# Side-chain swaps in a minibinder against phosphoenolpyruvate--glycerone phosphotransferase

The target is phosphoenolpyruvate--glycerone phosphotransferase from Bacillota.

Target sequence: MGFQIDTKDFIAYFEQTKKVIAGQREYVTELDSTTGDGDHWVNINMGFEKITALSQELETMDLAAMFKKVGMTMYSAVGGSSGALYGSGYMAASRYCTGKDYLDVHSLYEMYEAMLQEIMKRGKTEPGQKTMLDALSQALLAYKAALDAQADEKEVIKSFIEGARQGAESTRDMEAVKGRASYRTDKGVGHLDPGAVTMAMQLESMGTIILEKLK

Starting binder sequence: LSKTLIRMRELLEYLQKLLAEGKATPELIEQAFAAYEGLLDFAVENDDMSPEDEAEYDSLLDEYQDLFRRFAE

The two are predicted to dock like this:
Amino acid sequence: MGFQIDTKDFIAYFEQTKKVIAGQREYVTELDSTTGDGDHWVNINMGFEKITALSQELETMDLAAMFKKVGMTMYSAVGGSSGALYGSGYMAASRYCTGKDYLDVHSLYEMYEAMLQEIMKRGKTEPGQKTMLDALSQALLAYKAALDAQADEKEVIKSFIEGARQGAESTRDMEAVKGRASYRTDKGVGHLDPGAVTMAMQLESMGTIILEKLK
Amino acid sequence: LSKTLIRMRELLEYLQKLLAEGKATPELIEQAFAAYEGLLDFAVENDDMSPEDEAEYDSLLDEYQDLFRRFAE
């Protein structure tokens, strides 16, 4: 009944994420132009373009080596603070996965929690501040709640996806603490955070790959 | 200007020189990423950077990222 995911599954996840983000240029850029610099889509899309260009090399790696290469790629391919945060997050995933051949429902949660903590540290941010963290933190709260309720793994992953969506949606009502939106009279209230939206797309892509395996 | 940022600039310039001379190795690339992570740690540890430190920190971030892109080429 339970899933086990390895490097090949994460490559499928990166490829799915690339497809989803590539298809959302206008939407994400519109969100970003309203409250940001208008370059978020270009930056995040470049990251996943560069990661998926490495798929053959990544296939030969264990989880820790794969995530280290991904983290270094994010550092180089994604401009600005997003590159630092995504790169650092995947470096934390690499450290978590040292000595692991695969992840299951419990260790996937722990990996994302390690990524959340690292991104919070490096960004000096917390959930509730209108950032990518809002999607990830709500996804993990829903994941944990489903695990604590002893839901089956399909339901845990569906809860993770819905939590990611709800987390991104919740940014609509938040005031921006940092960045360009914080200079607006409305502080960005009424508008989704584009970083939270693209994080939710990633988490939903991961959940989609896992749900396909559980069929 | 913080001594840490001065040293990070010196290392960046050294690595840029080695790349221009075709002398960059995988080991040096790993050192460059480690230095970049040290720069990120500097920002975590120094909440109240002076305007001069903040400007240099931002410039170093961009220039290290450019170095990584050039290594990839």
């Amino acid at each position: 009944m339970g899933f086990q995911i390895d490097t090949k599954d994460f490559i499928a996840y990166f490829e799915q994420t690339k497809k989803v983000i590539a298809g959302q240029r206008e939407y994400v850029t519109e969100l970003d132009s309203t409250t940001g610099d208008g370059d978020h889509w270009v930056n995040i899309n470049m990251g996943f373009e560069k990661i998926t260009a490495l798929s053959q090399e990544l296939e030969t790696m264990d989880l820790a080596a794969m995530f280290k290469k991904v983290g270094m790629t994010m550092y180089s391919a994604v401009g600005g603070s997003s590159g630092a945060l995504y790169g650092s997050g995947y470096m934390a995933a690499s450290r978590y996965c040292t000595g692991k051949d695969y992840l299951d429902v419990h260790s996937l949660y722990e990996m994302y929690e390690a990524m959340l903590q690292e991104i919070m540290k490096r960004g000096k941010t917390e959930p509730g501040q209108k950032t990518m963290l809002d999607a990830l933190s709500q996804a993990l709260l829903a994941y944990k709640a489903a695990l604590d309720a002893q839901a089956d793994e399909k339901e845990v992953i569906k809860s993770f996806i819905e939590g990611a969506r709800q987390g991104a949606e919740s940014t609509r009502d938040m005031e921006a603490v940092k960045g360009r939106a914080s200079y607006r009279t409305d502080k960005g209230v009424g508008h989704l955070d584009p970083g939270a939206v693209t994080m939710a797309m990633q988490l939903e892509s991961m959940g989609t790959i896992i749900l396909e395996k559980l069929k | 200007l913080s001594k840490t940022l001065i040293r990070m600039r010196e290392l960046l310039e050294y690595l840029q020189k080695l790349l221009a001379e075709g002398k960059a190795t995988p080991e040096l690339i790993e050192q460059a990423f480690a230095a970049y992570e040290g720069l990120l740690d500097f920002a975590v540890e120094n909440d109240d950077m002076s305007p001069e430190d903040e400007a240099e920190y931002d410039s170093l971030l961009d220039e290290y990222q450019d170095l990584f892109r050039r290594f990839a080429e």

Every structure and every change in binding described here is a computed prediction, with no measurement behind it.

## Design 1: F68->Q

Swapping F68, on the binder's third helix, for glutamine is predicted to diminish binding sharply. In the starting design, the phenyl ring rests against the target's Y75 and S76. With glutamine, the binder cannot be placed reliably on the target, so its new contacts are unknown. A polar amide is costly to take out of water unless it finds hydrogen-bond partners, which may make it a poor substitute for a nonpolar ring here.

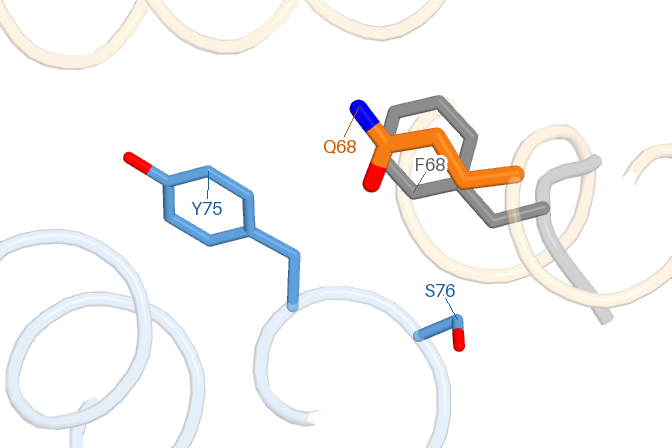
F68->Q overlaid on the earlier pose, with the old side chain in gray, the new one in orange, and the target's Y75 and S76 in blue. The close-ups each come from a single predicted structure, whose polar contacts are dashed; the discussion ignores those that don't recur across predictions.

## Design 2: R69->N

With R69->N, the design is expected to be a weaker binder than the start. The binder's R69, also on the third helix, donates a hydrogen bond to the backbone of the target's S76. Asparagine can donate hydrogen bonds too, but it is much shorter and probably cannot span the same distance. The variant's position is too uncertain to confirm this.

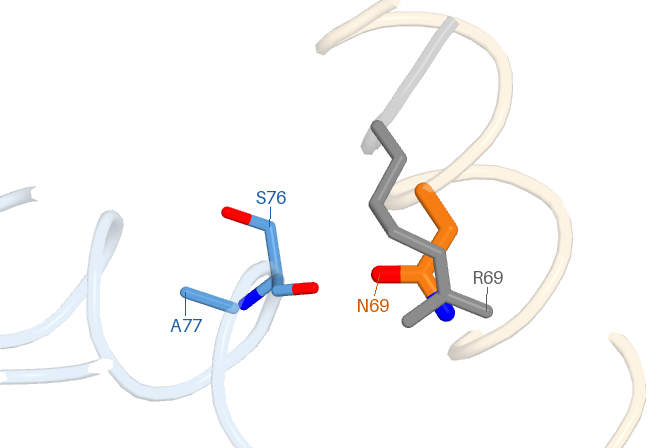
The binder's R69->N swap beside the target's S76 and A77.

## Design 3: E37->I

The E37->I swap, on the binder's second helix, is expected to reduce affinity. Glutamate both lies against the target's Y75 and forms a hydrogen bond with it. Isoleucine offers nonpolar surface, but its side chain cannot make that bond. This is a plausible cause, although no dependable complex emerges to show it.

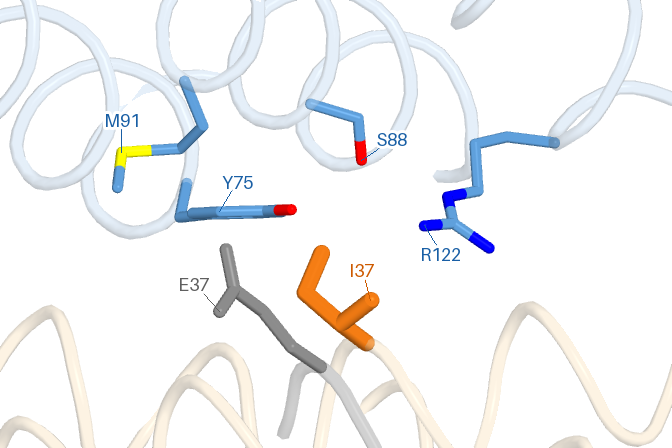
E37->I with the target's Y75, S88, M91 and R122.

## Design 4: E30->D

Shortening the binder's E30 to aspartate is expected to give a far weaker binder. From the second helix, E30 forms a salt bridge with the target's K68. Aspartate keeps the negative charge but has one less methylene group, which suggests that the charge must be held at the right distance. How this variant would sit on the target is unresolved.

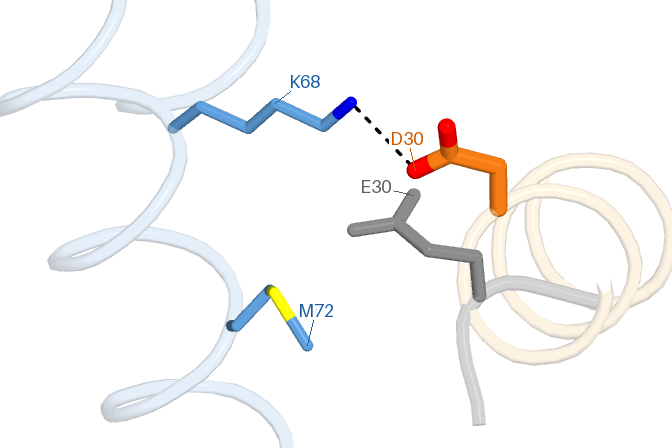
E30->D near the target's K68 and M72.

## Design 5: F33->Y

Adding a hydroxyl through F33->Y is predicted to boost binding. This second-helix residue presses against the target's M72 and Y75 both before and after the swap. Tyrosine preserves the flat ring that suits methionine and aromatic neighbours, while making its tip more polar. No new hydrogen bond to the hydroxyl appears, so its own contacts do not explain the gain. This becomes the best design so far, and Y33 is carried forward.

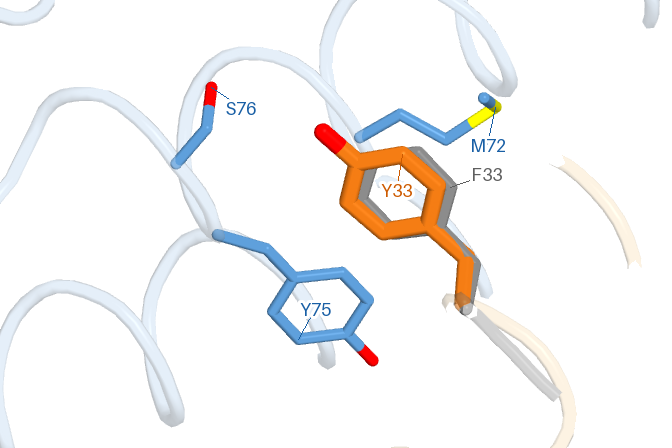
F33->Y alongside the target's M72, Y75 and S76.

## Design 6: L15->F

On top of Y33, the L15->F swap is predicted to leave binding about the same. Position 15 is on the binder's first helix, where neither leucine nor phenylalanine makes lasting contact with the target. Elsewhere, the binder's Q65 loses its hydrogen bond to the backbone of the target's Y75, with no evident net cost. The best design so far keeps L15.

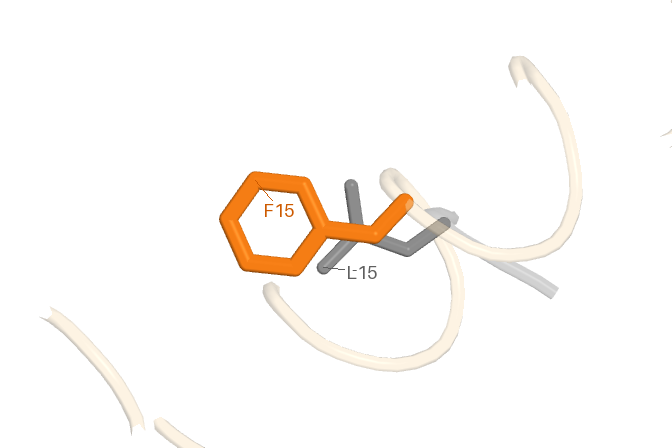
The binder's L15->F swap, with no target residue close enough to be drawn.

## Design 7: L40->V

L40->V is expected to reduce affinity greatly. Leucine extends from the binder's second helix to nestle among the target's Y75, A84 and R122. Valine is also hydrophobic, but it is shorter and branches next to the backbone, which helices tolerate less well. It may leave this space underfilled, though the variant has no trustworthy placement to inspect. L40 stays.

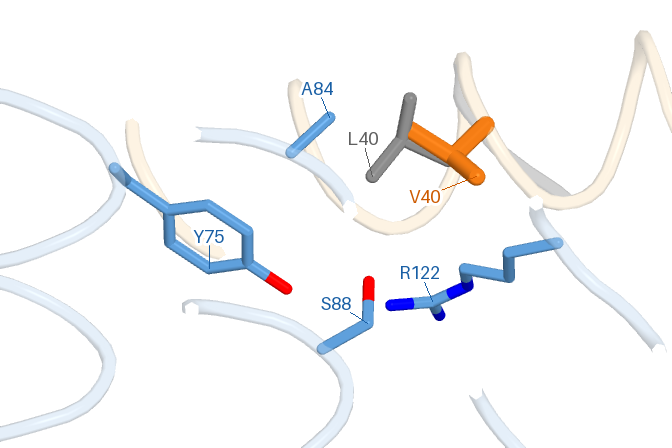
L40->V overlaid on the earlier pose, with the target's Y75, A84, S88 and R122.

## Design 8: D41->T

Replacing the binder's D41 with threonine is predicted to diminish binding. This second-helix aspartate forms a salt bridge with the target's R122. Threonine still reaches the arginine, but with a hydrogen bond from a neutral hydroxyl. Since the partner is the same, the loss of charge attraction is the likely cost, and D41 is retained.

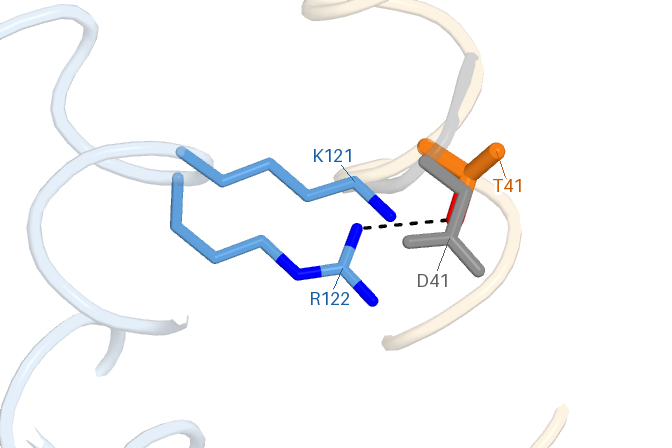
D41->T next to the target's K121 and R122.

## Design 9: E37->I with Y33 present

Made this time in the design carrying Y33, E37->I is again expected to yield a weaker binder. In the best design so far, the binder's E37 touches and hydrogen-bonds to the target's Y75, and also forms a salt bridge with the target's R122. Isoleucine keeps the contact with Y75 but loses both polar interactions, and the binder's Q65 lets go of the Y75 backbone.

That Q65 bond also disappears with L15->F at no clear cost, so the glutamate's own polar contacts are the likelier explanation. E37 remains.

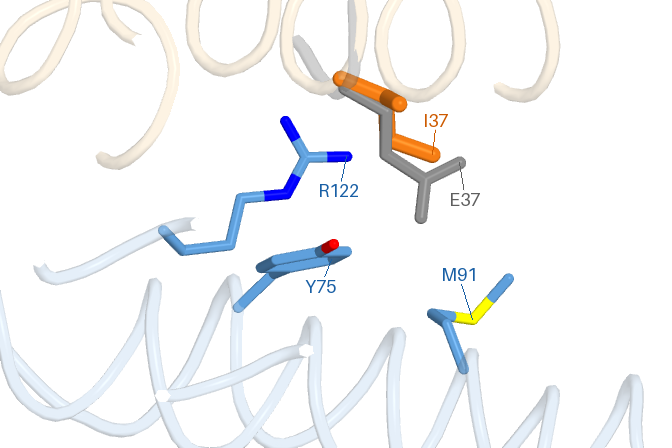
E37->I with the target's Y75, M91 and R122.

## Design 10: F68->S

Putting serine in place of the binder's F68 is predicted to diminish binding severely. Serine is small and polar, and can supply little of the surface that the ring lays against the target's Y75 and S76. As with glutamine, no reliable bound arrangement emerges. Together, the two swaps suggest that this position needs nonpolar bulk. Serine is not carried forward.

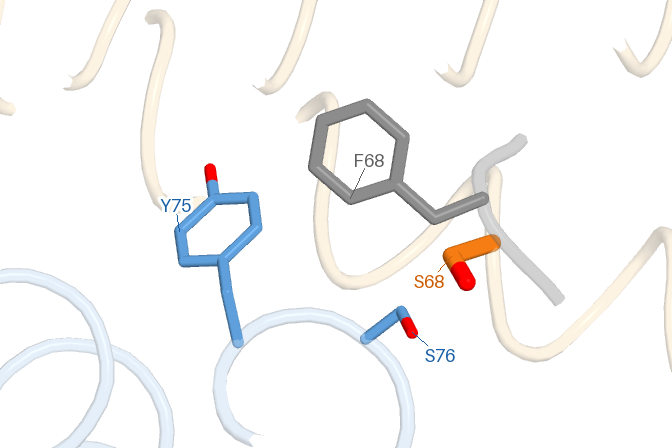
F68->S beside the target's Y75 and S76.

## Design 11: Y36->M

The design with Y36->M is expected to be a much weaker binder than the best so far. Y36, on the binder's second helix, is another of the side chains gathered around the target's Y75. Methionine is hydrophobic but slender and flexible, and may be unable to stand in for a broad, rigid ring. Its contacts cannot be read with confidence, and Y36 is kept.

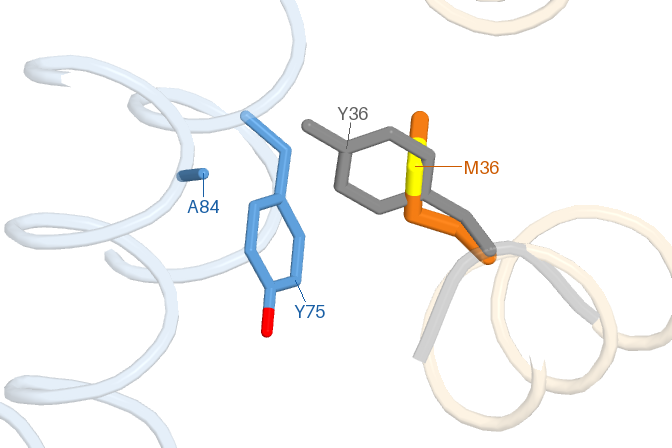
Y36->M overlaid on the earlier pose, with the target's Y75 and A84.

## Design 12: A43->N

A43->N, toward the end of the binder's second helix, is expected to enhance affinity. Both alanine and asparagine hydrogen-bond to the target's K124 through their backbone, an interaction that needs no particular side chain. The new amide gains no contact of its own, so the reason for the improvement is unclear. The best design so far now carries Y33 and N43.

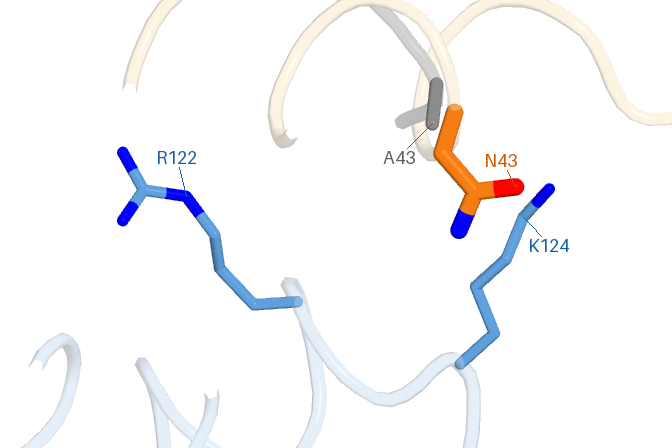
A43->N near the target's R122 and K124.

## Design 13: F68->L

Changing the binder's F68 to leucine is predicted to boost binding. Phenylalanine touches the target's Y75 and S76, whereas leucine touches only S76, so the contacts alone do not account for the gain. Unlike glutamine and serine, however, leucine keeps the position bulky and nonpolar, and it is well suited to a helix. One reading of all three swaps is that hydrophobic character matters here and an aromatic ring is dispensable. L68 joins Y33 and N43 in the best design so far.

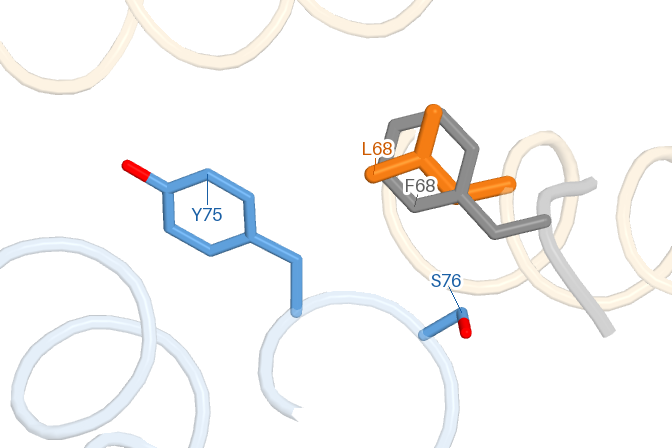
F68->L with the target's Y75 and S76.

## Design 14: Y33->W

Enlarging the binder's Y33 to tryptophan is expected to reduce affinity steeply. The indole still lies against the target's M72 and Y75, but the surrounding interface changes. The binder's E30 loses its salt bridge with the target's K68, and the binder's E37 neither touches nor hydrogen-bonds to Y75 any longer. A new hydrogen bond from the binder's N43 to the backbone of the target's R122 apparently does not compensate.

The larger ring system probably nudges the second helix out of position, whereas phenylalanine and tyrosine both fit. A swap can thus keep its own contacts while disrupting those of its neighbours. Y33 stays.

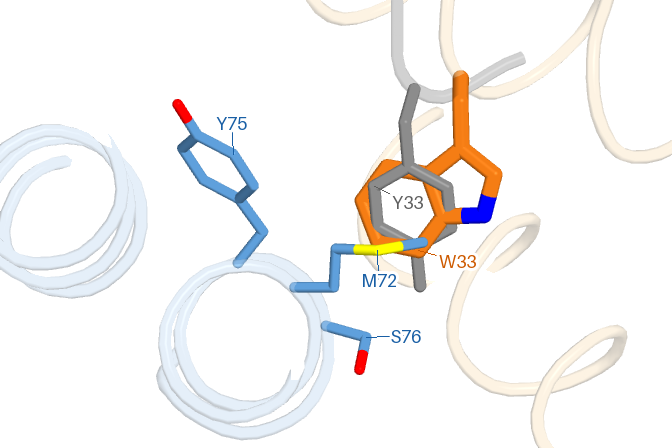
Y33->W alongside the target's M72, Y75 and S76.

## Design 15: L40->V with Y33, N43 and L68 present

Repeated in the best design so far, L40->V is once more expected to make a far weaker binder. This time the new contacts can be read: leucine meets the target's Y75, A84 and R122, while valine reaches only R122. That supports the earlier inference that the shorter side chain underfills the site, and L40 is retained.

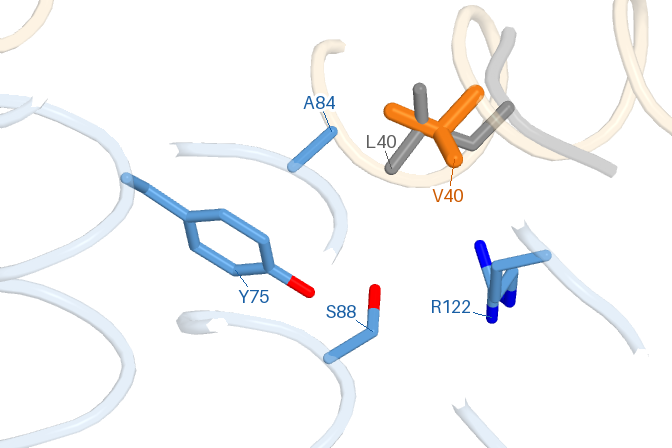
L40->V among the target's Y75, A84, S88 and R122.

## The final design

The best design overall is design 13, which combines F33->Y, A43->N and F68->L. It is expected to be a much stronger binder than the start, and its interface is predicted with confidence.

Final binder sequence: LSKTLIRMRELLEYLQKLLAEGKATPELIEQAYAAYEGLLDFNVENDDMSPEDEAEYDSLLDEYQDLLRRFAE

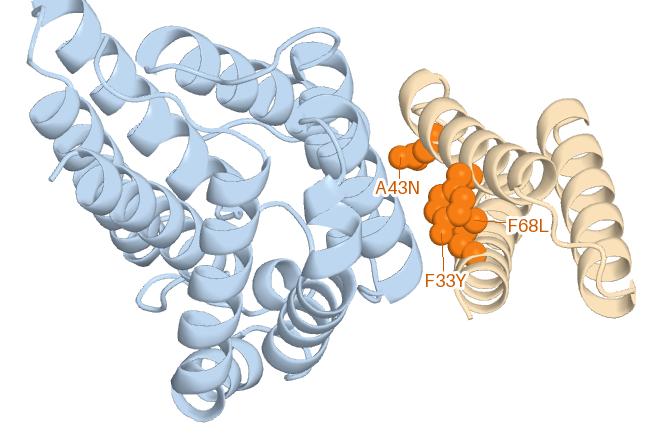
The whole final complex, with the target in pale blue, the binder in pale orange, and the side chains from F33->Y, A43->N and F68->L as orange spheres.

## What this target wants from a binder

The predictions favor a second helix that fits closely around the target's Y75. On the binder, this means a single aromatic ring at 33, preferably tyrosine, another tyrosine at 36, a hydrogen-bonding glutamate at 37, and a leucine at 40 long enough to reach the target's Y75 and A84.

Around this centre, they favor acidic side chains that meet the target's positive charges: the binder's E30 with the target's K68, and the binder's D41 with the target's R122. Asparagine is preferred to alanine at binder position 43, for reasons the contacts leave open. On the third helix, a nonpolar residue at 68, best as leucine, and a long hydrogen-bond donor at 69 engage the target's S76.

Other binder contacts are modelled but untested by swaps. V44 rests on the target's K121 and R122, D47 pairs with the target's K124, and Q65 bonds to the target's backbone at Y75 and V78.

The binder changes to avoid, by these predictions, are shorter side chains at 30, 40 or 69, loss of the carboxylate at 37 or 41, methionine at 36, polar residues at 68, and tryptophan at 33.